# Mutating a minibinder against an RpiR family regulator

The target is an RpiR family transcriptional regulator from Bacillota, or possibly one domain of it.

Target sequence: MNENLTIIDLISEKHIVLRREVENRWADSEEEDISHTEALLLAKISMGKISLAEIARQANISRQAMFKCAKKLEERGYLVFVTNEHGNKYTELTLKGNDYCKRSQELKEELENKIADVLGKEQVKMLKELLNKNWI

Starting minibinder: MTLQEARRELIAAANELYKEAKELRLSEDDLIPLAYILYMYGDESFDDFSDDNYESTFAAARRTAEDNDFSPELAERFLSALDRFEALLQQ

All structures and binding effects described here are predicted by computation, not measured.

## Round 1: Y36F, Y41K and F46W

Q: The starting binder is our baseline, and its placement on the target is too uncertain to assign contacts. After Y36F and Y41K in its second helix and F46W in the following loop, how does binding compare?

A: It is predicted to be weaker, so the baseline stays. The variant's placement is also uncertain, and no one mutation can be blamed.

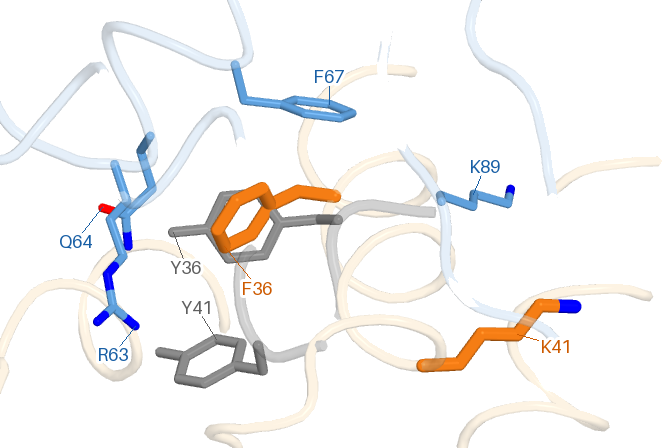
Binder mutations Y36F and Y41K, with old side chains in gray, new ones in orange, and target residues R63, Q64, F67 and K89 in blue. In every panel, a dashed line is a polar contact in that particular model; some don't hold up in repeat predictions, and the text doesn't count them.

## Round 2: Y39V and D52N

Q: Neither Y39, in the binder's second helix, nor loop residue D52 has a known partner. Are Y39V and D52N a good or bad idea for binding?

A: A bad idea, as predicted binding drops. The pair removes an aromatic ring and a negative charge, but without a dependable structure we cannot tell which matters.

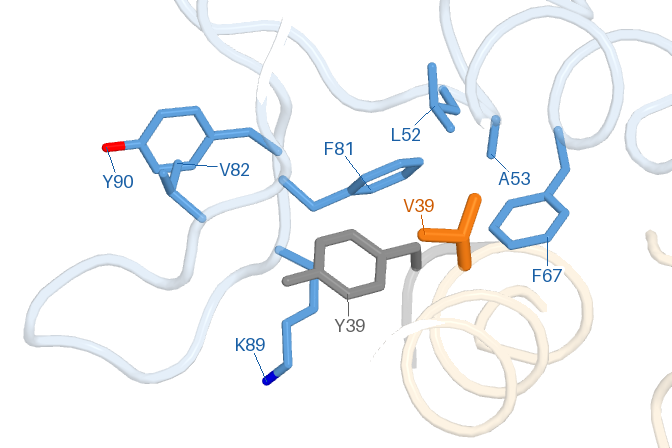
Y39V with target residues L52, A53, F67, F81, V82, K89 and Y90.

## Round 3: E28N, Y36V and D52N

Q: E28N and Y36V alter the binder's second helix and D52N its loop, all at positions without established contacts. Which way does affinity shift?

A: Downward, in the prediction. The variant loses two acidic groups and a ring, and it has no reliable placement to explain the decline. We keep the baseline.

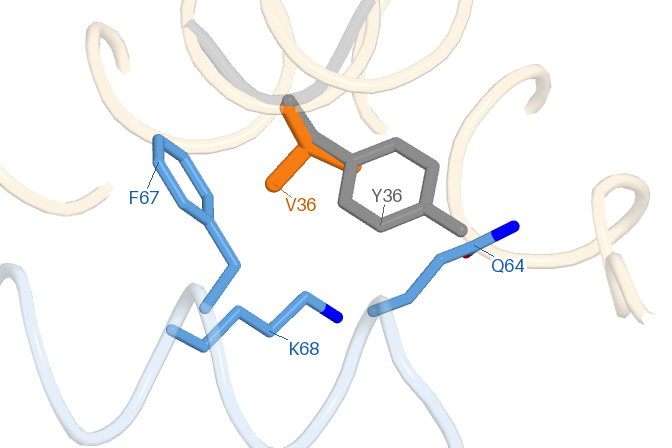
Y36V with target residues Q64, F67 and K68, the old binder overlaid on the new pose.

## Round 4: N15S

Q: N15 lies in the binder's first helix, its contacts undetermined. Does N15S favour binding or disfavour it?

A: Neither, it seems: computed binding is about the same. One small polar residue replaces another, the docking remains unresolved, and N15 stays.

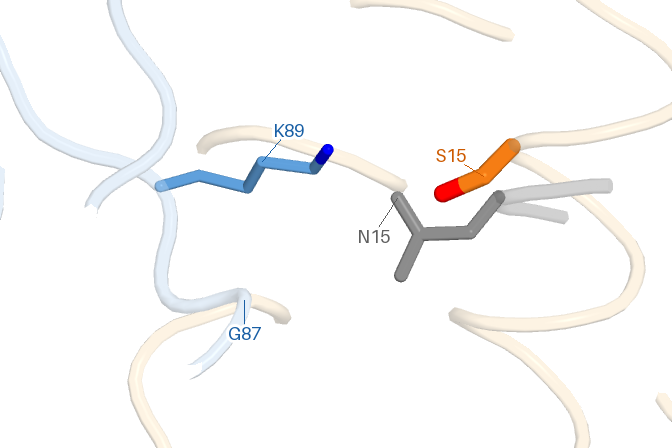
N15S with target residues G87 and K89.

## Round 5: Y39R

Q: Could Y39R, which puts a flexible, positive side chain at this still unassigned position in the binder's second helix, boost binding?

A: No, it is predicted to reduce binding. Both valine and arginine have now appeared here in weaker variants, which hints that the tyrosine is useful, though no trustworthy contacts show why.

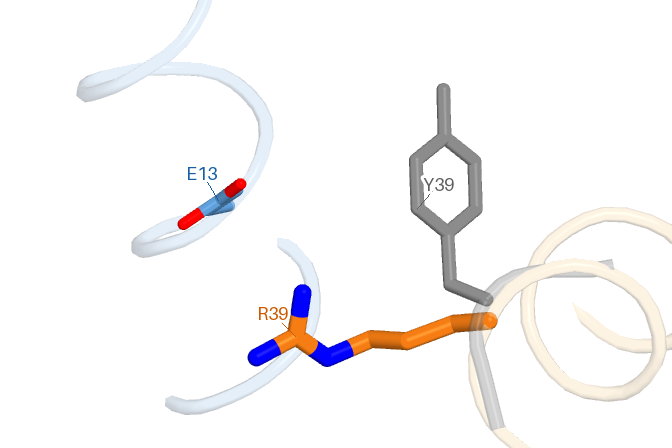
Y39R with target residue E13, the old binder overlaid on the new pose.

## Round 6: A35Q

Q: A35 is a small residue in the binder's second helix with no known partner. Does A35Q damage binding?

A: It does not. Predicted binding improves greatly, and the binder now takes up a well-defined position. Q35 lies against the target's F67 and F81 and hydrogen bonds to its K71. Glutamine probably suits this spot because it is long enough to cover aromatic surface while offering a polar tip to the lysine. This variant becomes the baseline.

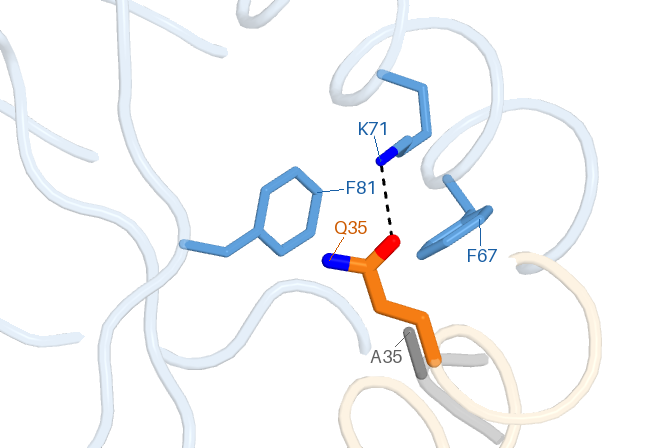
A35Q with target residues F67, K71 and F81.

## Round 7: Y41E

Q: In the new baseline, Y41 of the binder's second helix only grazes the target's R63. How does the binder compare after Y41E?

A: It is predicted to bind far worse, and its placement becomes uncertain again. An acid near arginine might look attractive, and losing so light a contact hardly explains the drop. Perhaps the tyrosine supports the binder's own shape.

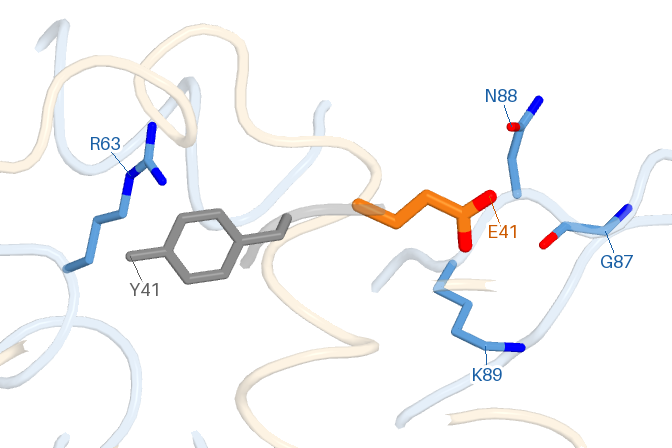
Y41E with target residues R63, G87, N88 and K89, the variant overlaid on the baseline pose.

## Round 8: Y41R and N53S

Q: Binder Y41 brushes the target's R63, while the backbone of loop residue N53 hydrogen bonds to the target's Q64. Y41R with N53S: good idea or bad?

A: Bad, with a steep fall in predicted binding and no dependable docking. Serine could in principle keep a backbone bond, so suspicion leans toward losing Y41, but the two mutations are not separated.

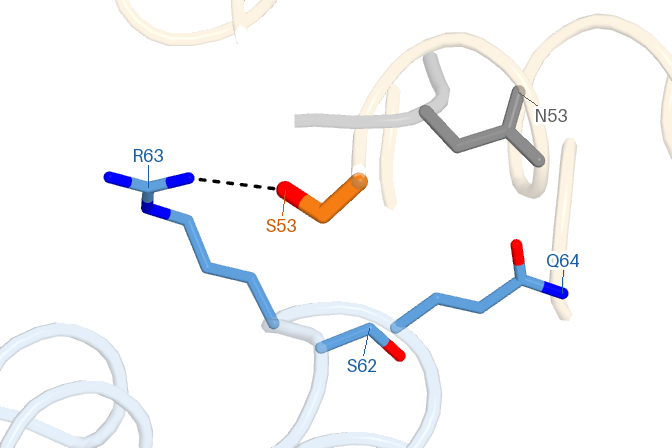
N53S with target residues S62, R63 and Q64.

## Round 9: N15Y, Y41Q and N53R

Q: The binder's N15 hydrogen bonds to the target's K89, while Y41 and N53 meet the target's R63 and Q64 as before. In which direction do N15Y, Y41Q and N53R move affinity?

A: Sharply downward, by prediction, leaving no clear binding position. Any of the three could contribute. Still, acidic, basic and neutral replacements for Y41 have all appeared in weaker designs, suggesting that the ring matters more than any choice of charge.

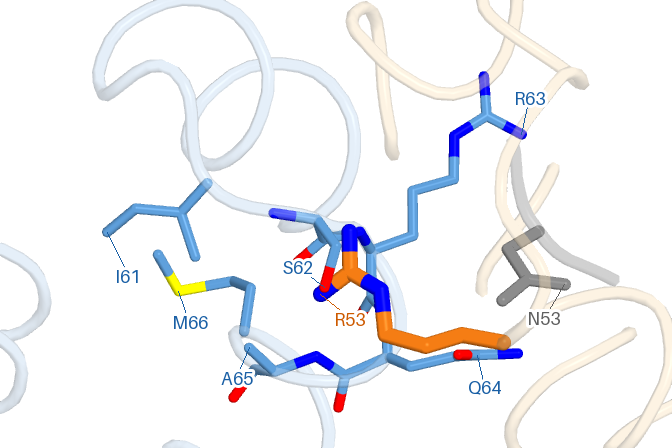
N53R with target residues I61, S62, R63, Q64, A65 and M66, the variant overlaid on the baseline pose.

## Round 10: Y36R

Q: Y36, in the binder's second helix, rests against R63, Q64 and F67 on a target helix. Does Y36R favour binding or disfavour it?

A: The prediction strongly disfavours it, and the binder no longer docks convincingly. Arginine removes a ring from beside the target's F67 and brings positive charge toward its R63. Poorer packing and repulsion are both plausible causes.

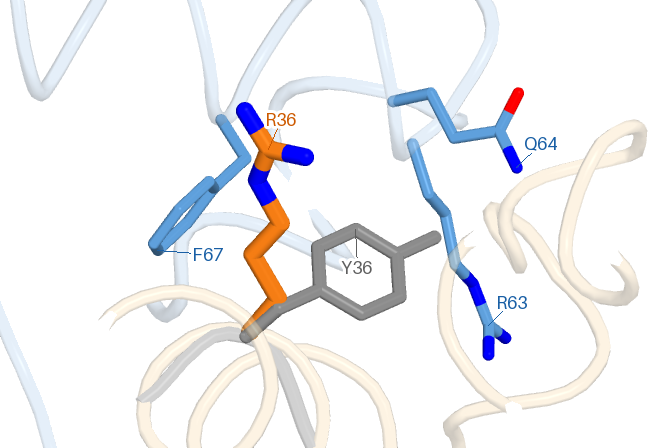
Y36R with target residues R63, Q64 and F67, the variant overlaid on the baseline pose.

## Round 11: Y39P

Q: Binder Y39 nestles among F81, V82, K89 and Y90 on the target's strands and hydrogen bonds to the backbone of V82. Could Y39P strengthen binding?

A: No, predicted binding is far weaker and the placement unreliable. Proline cannot fill that space or make that bond, and it tends to disrupt helices. Like the valine and arginine variants, this one suggests a need for tyrosine's ring and hydroxyl.

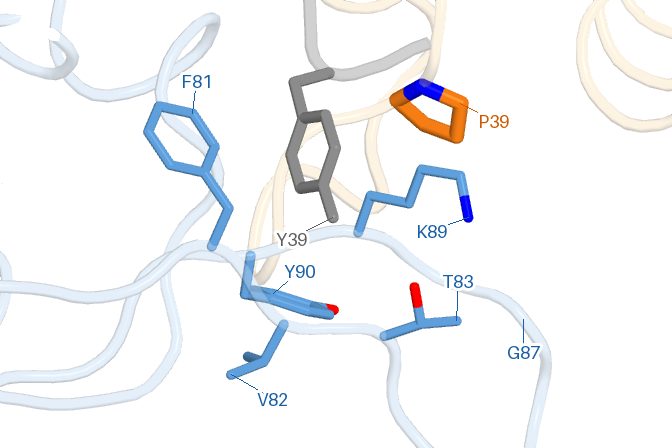
Y39P with target residues F81, V82, T83, G87, K89 and Y90, the variant overlaid on the baseline pose.

## Round 12: Q35L, Y36R and L38F

Q: In the binder's second helix, Q35 meets the target's F67, F81 and K71, Y36 covers its R63, Q64 and F67, and L38 leans on its K89. Do Q35L, Y36R and L38F harm binding?

A: They do. Computed binding suffers badly, and no contacts can be trusted. Leucine cannot hydrogen bond to the target's K71, but Y36R caused a large drop alone, so we learn little about the other two mutations.

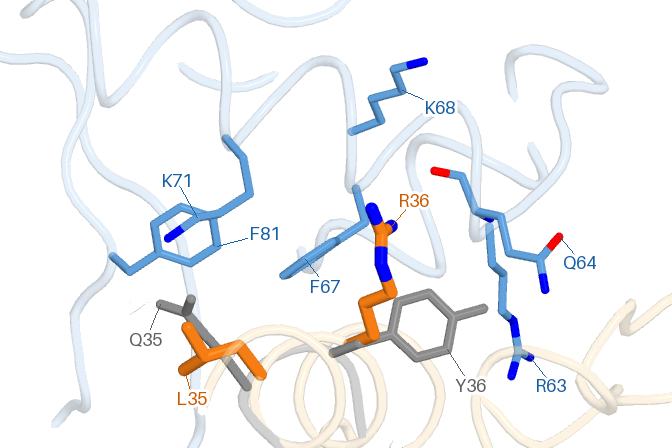
Q35L and Y36R with target residues R63, Q64, F67, K68, K71 and F81, the variant overlaid on the baseline pose.

## Round 13: F46D and F49L

Q: In the binder's loop, F46 lies against the target's A53, R57 and R63, and F49 also contacts R63. How does binding compare after F46D and F49L?

A: It is predicted to be stronger, and both mutations join the baseline. D46 forms salt bridges with the target's R57 and R63, while L49 only skims R63. Elsewhere in the binder, Y41 and D51 now press against that arginine and N53 against the target's Q64, although D52 loses its salt bridge to R63.

An acid between two arginines is a plausible source of the gain, but the smaller L49 may also help the loop settle.

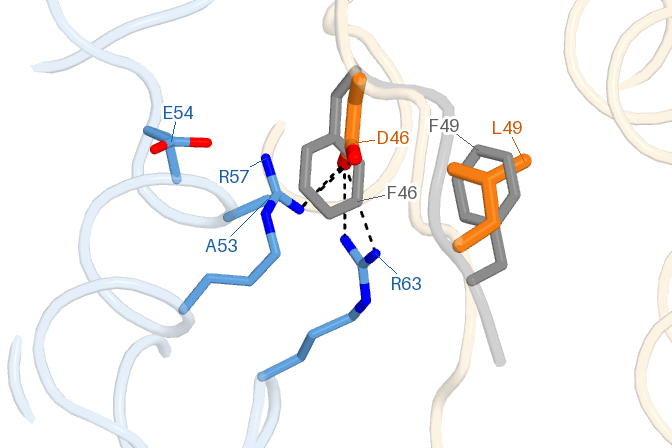
F46D and F49L with target residues A53, E54, R57 and R63.

## Round 14: Y36F, D46N and T57Y

Q: Binder Y36 covers the target's R63, Q64 and F67, and D46 pairs with its R57 and R63. T57, in the binder's third helix, hydrogen bonds to the target's Q64. Are Y36F, D46N and T57Y a good or bad idea?

A: A good idea, as predicted affinity rises, and all three are carried forward. F36 keeps the same partners, so the hydroxyl looks dispensable. N46 gives up the salt bridges, but sits against the target's A53 and hydrogen bonds to that residue's backbone and to E54 and R63. Y57 trades a hydrogen bond for packing across the target's Q64, F67 and K68.

Broader coverage and the new hydrogen bonds may outweigh two apparent costs: binder N53 loses its backbone bond to Q64, and binder R7 comes near the similarly charged R63. No single mutation can take the credit. Y36F also appeared in the weaker variant of round 1, so context matters.

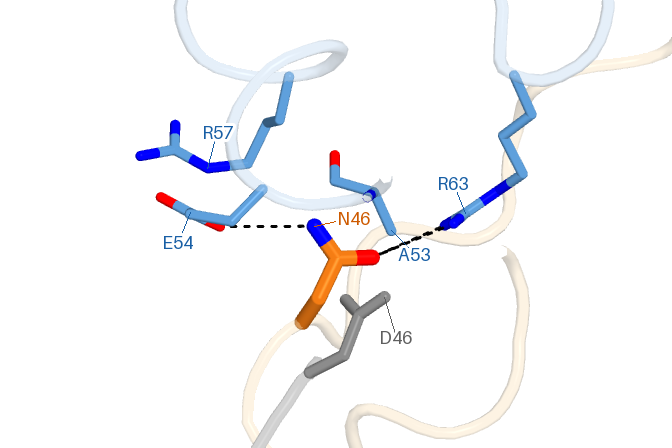
D46N with target residues A53, E54, R57 and R63.

## Round 15: I32V and D52E

Q: I32, in the binder's second helix, touches the target's F67 and K71, while loop residue D52 now has no lasting partner. Which way do I32V and D52E shift affinity?

A: Neither way appreciably, according to the prediction, so the baseline stands. V32 keeps the target's F67 but loses K71, E52 just reaches its S62, and binder R7 is no longer close to its R63. These conservative swaps apparently disturb little that matters.

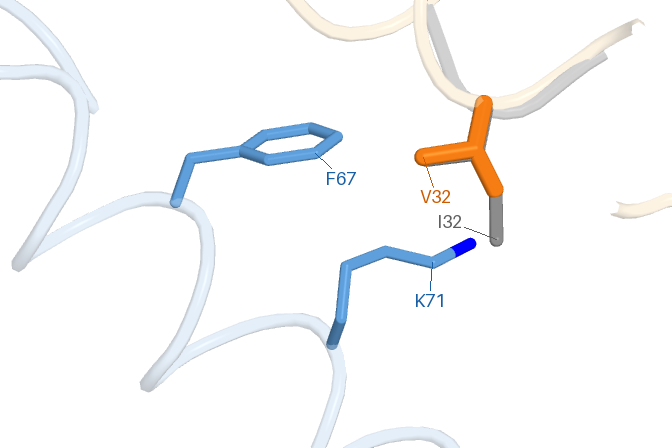
I32V with target residues F67 and K71.

## Round 16: L38K and D48I

Q: Binder L38 leans on the target's K89, and the backbone of loop residue D48 hydrogen bonds to its R63. Do L38K and D48I favour binding or disfavour it?

A: They heavily disfavour it in the model, which no longer places the binder reliably. K38 would put lysine beside lysine, while I48 removes an acid near the target's R63 and might reshape the loop. Either could be responsible.

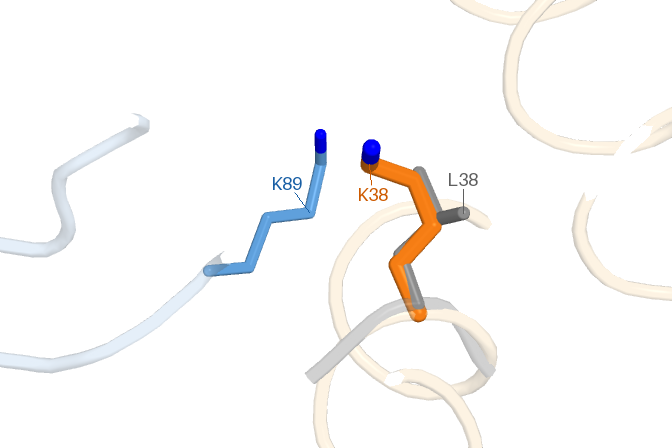
L38K with target residue K89, the variant overlaid on the baseline pose.

## Round 17: F36K and Y57W

Q: Binder F36 and Y57 both contact the target's Q64 and F67, with F36 also reaching R63 and Y57 reaching K68. Could F36K and Y57W boost binding?

A: No, predicted binding falls sharply and the docking becomes uncertain. Lysine at 36 probably repeats the trouble with arginine, replacing a ring with positive charge near the target's R63. Tryptophan could be too bulky at 57, but it is not tested alone.

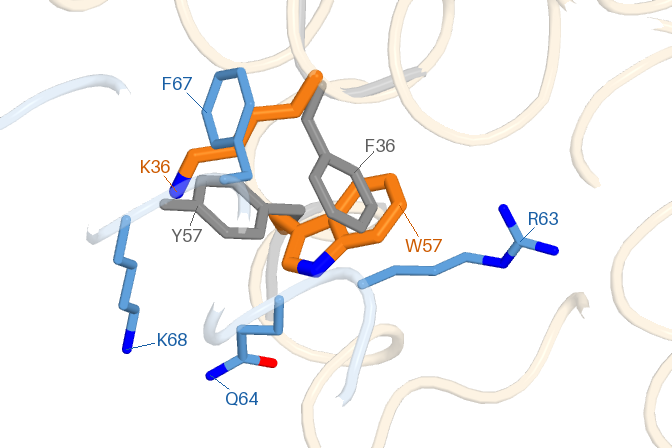
F36K and Y57W with target residues R63, Q64, F67 and K68, the variant overlaid on the baseline pose.

## Round 18: L31I

Q: L31, in the binder's second helix, makes no persistent contact with the target. Does L31I damage binding?

A: It does not; predicted binding is stable. I31 also stays clear of the target, which probably explains the tolerance. Binder Y18 picks up a contact with the target's K89 without evident benefit, and we keep L31.

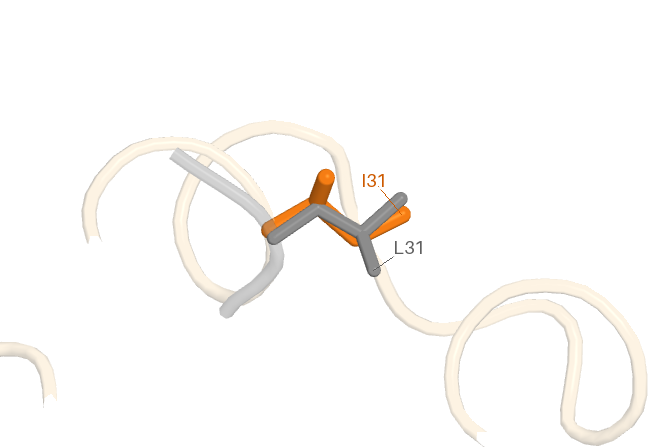
L31I, with no target residue near enough to be drawn.

## Round 19: I32V

Q: Binder I32 touches the target's F67 and K71. How does the binder compare with the baseline after I32V alone?

A: It is predicted to bind comparably. V32 again holds on to F67 and lets go of K71, suggesting that this lysine contact adds little. The baseline keeps I32.

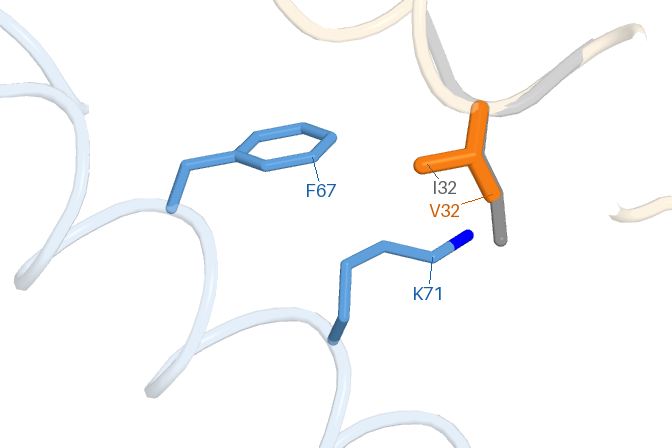
I32V with target residues F67 and K71.

## The resulting design

The best design comes from round 14 and is predicted to bind far better than the start, with a well-defined interface. It carries A35Q, Y36F, F46N (by way of aspartate), F49L and T57Y.

Final sequence: MTLQEARRELIAAANELYKEAKELRLSEDDLIPLQFILYMYGDESNDDLSDDNYESYFAAARRTAEDNDFSPELAERFLSALDRFEALLQQ

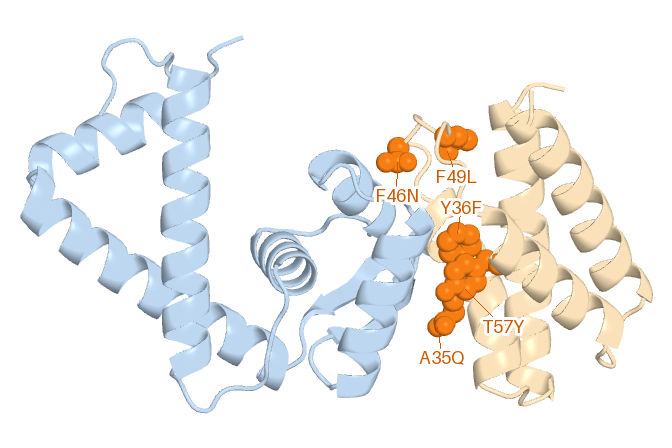
The whole final complex, with the target in pale blue, the binder in pale orange and side chains that differ from the start as orange spheres.

## What this target wants from a binder

The predictions favour a helix that covers the target's F67 and neighbouring strands. The clearest gain comes from glutamine at binder position 35, which combines packing on F67 with a hydrogen bond to K71. Position 36 suits an aromatic ring, and 39 a tyrosine that fits among the strands and bonds to the backbone of the target's V82. At 32, isoleucine and valine serve about equally. Binder M40, never varied, also contacts the target's L52, A53, R63, M66 and F67.

Around the target's A53 and R63, the favoured designs offer aspartate or asparagine at binder position 46, and the best adds tyrosine at 57 across the target's Q64, F67 and K68. These choices emerge from combined mutations, so their individual value is less certain.

The predictions argue against positive charge at binder position 36, proline or arginine at 39, and replacing Y41, despite its modest contact. More tentatively, they favour keeping L38 beside the target's K89 and D48 beside its R63. On this surface rich in lysine and arginine, well-placed rings and hydrogen bonds appear to count for more than simply adding negative charge.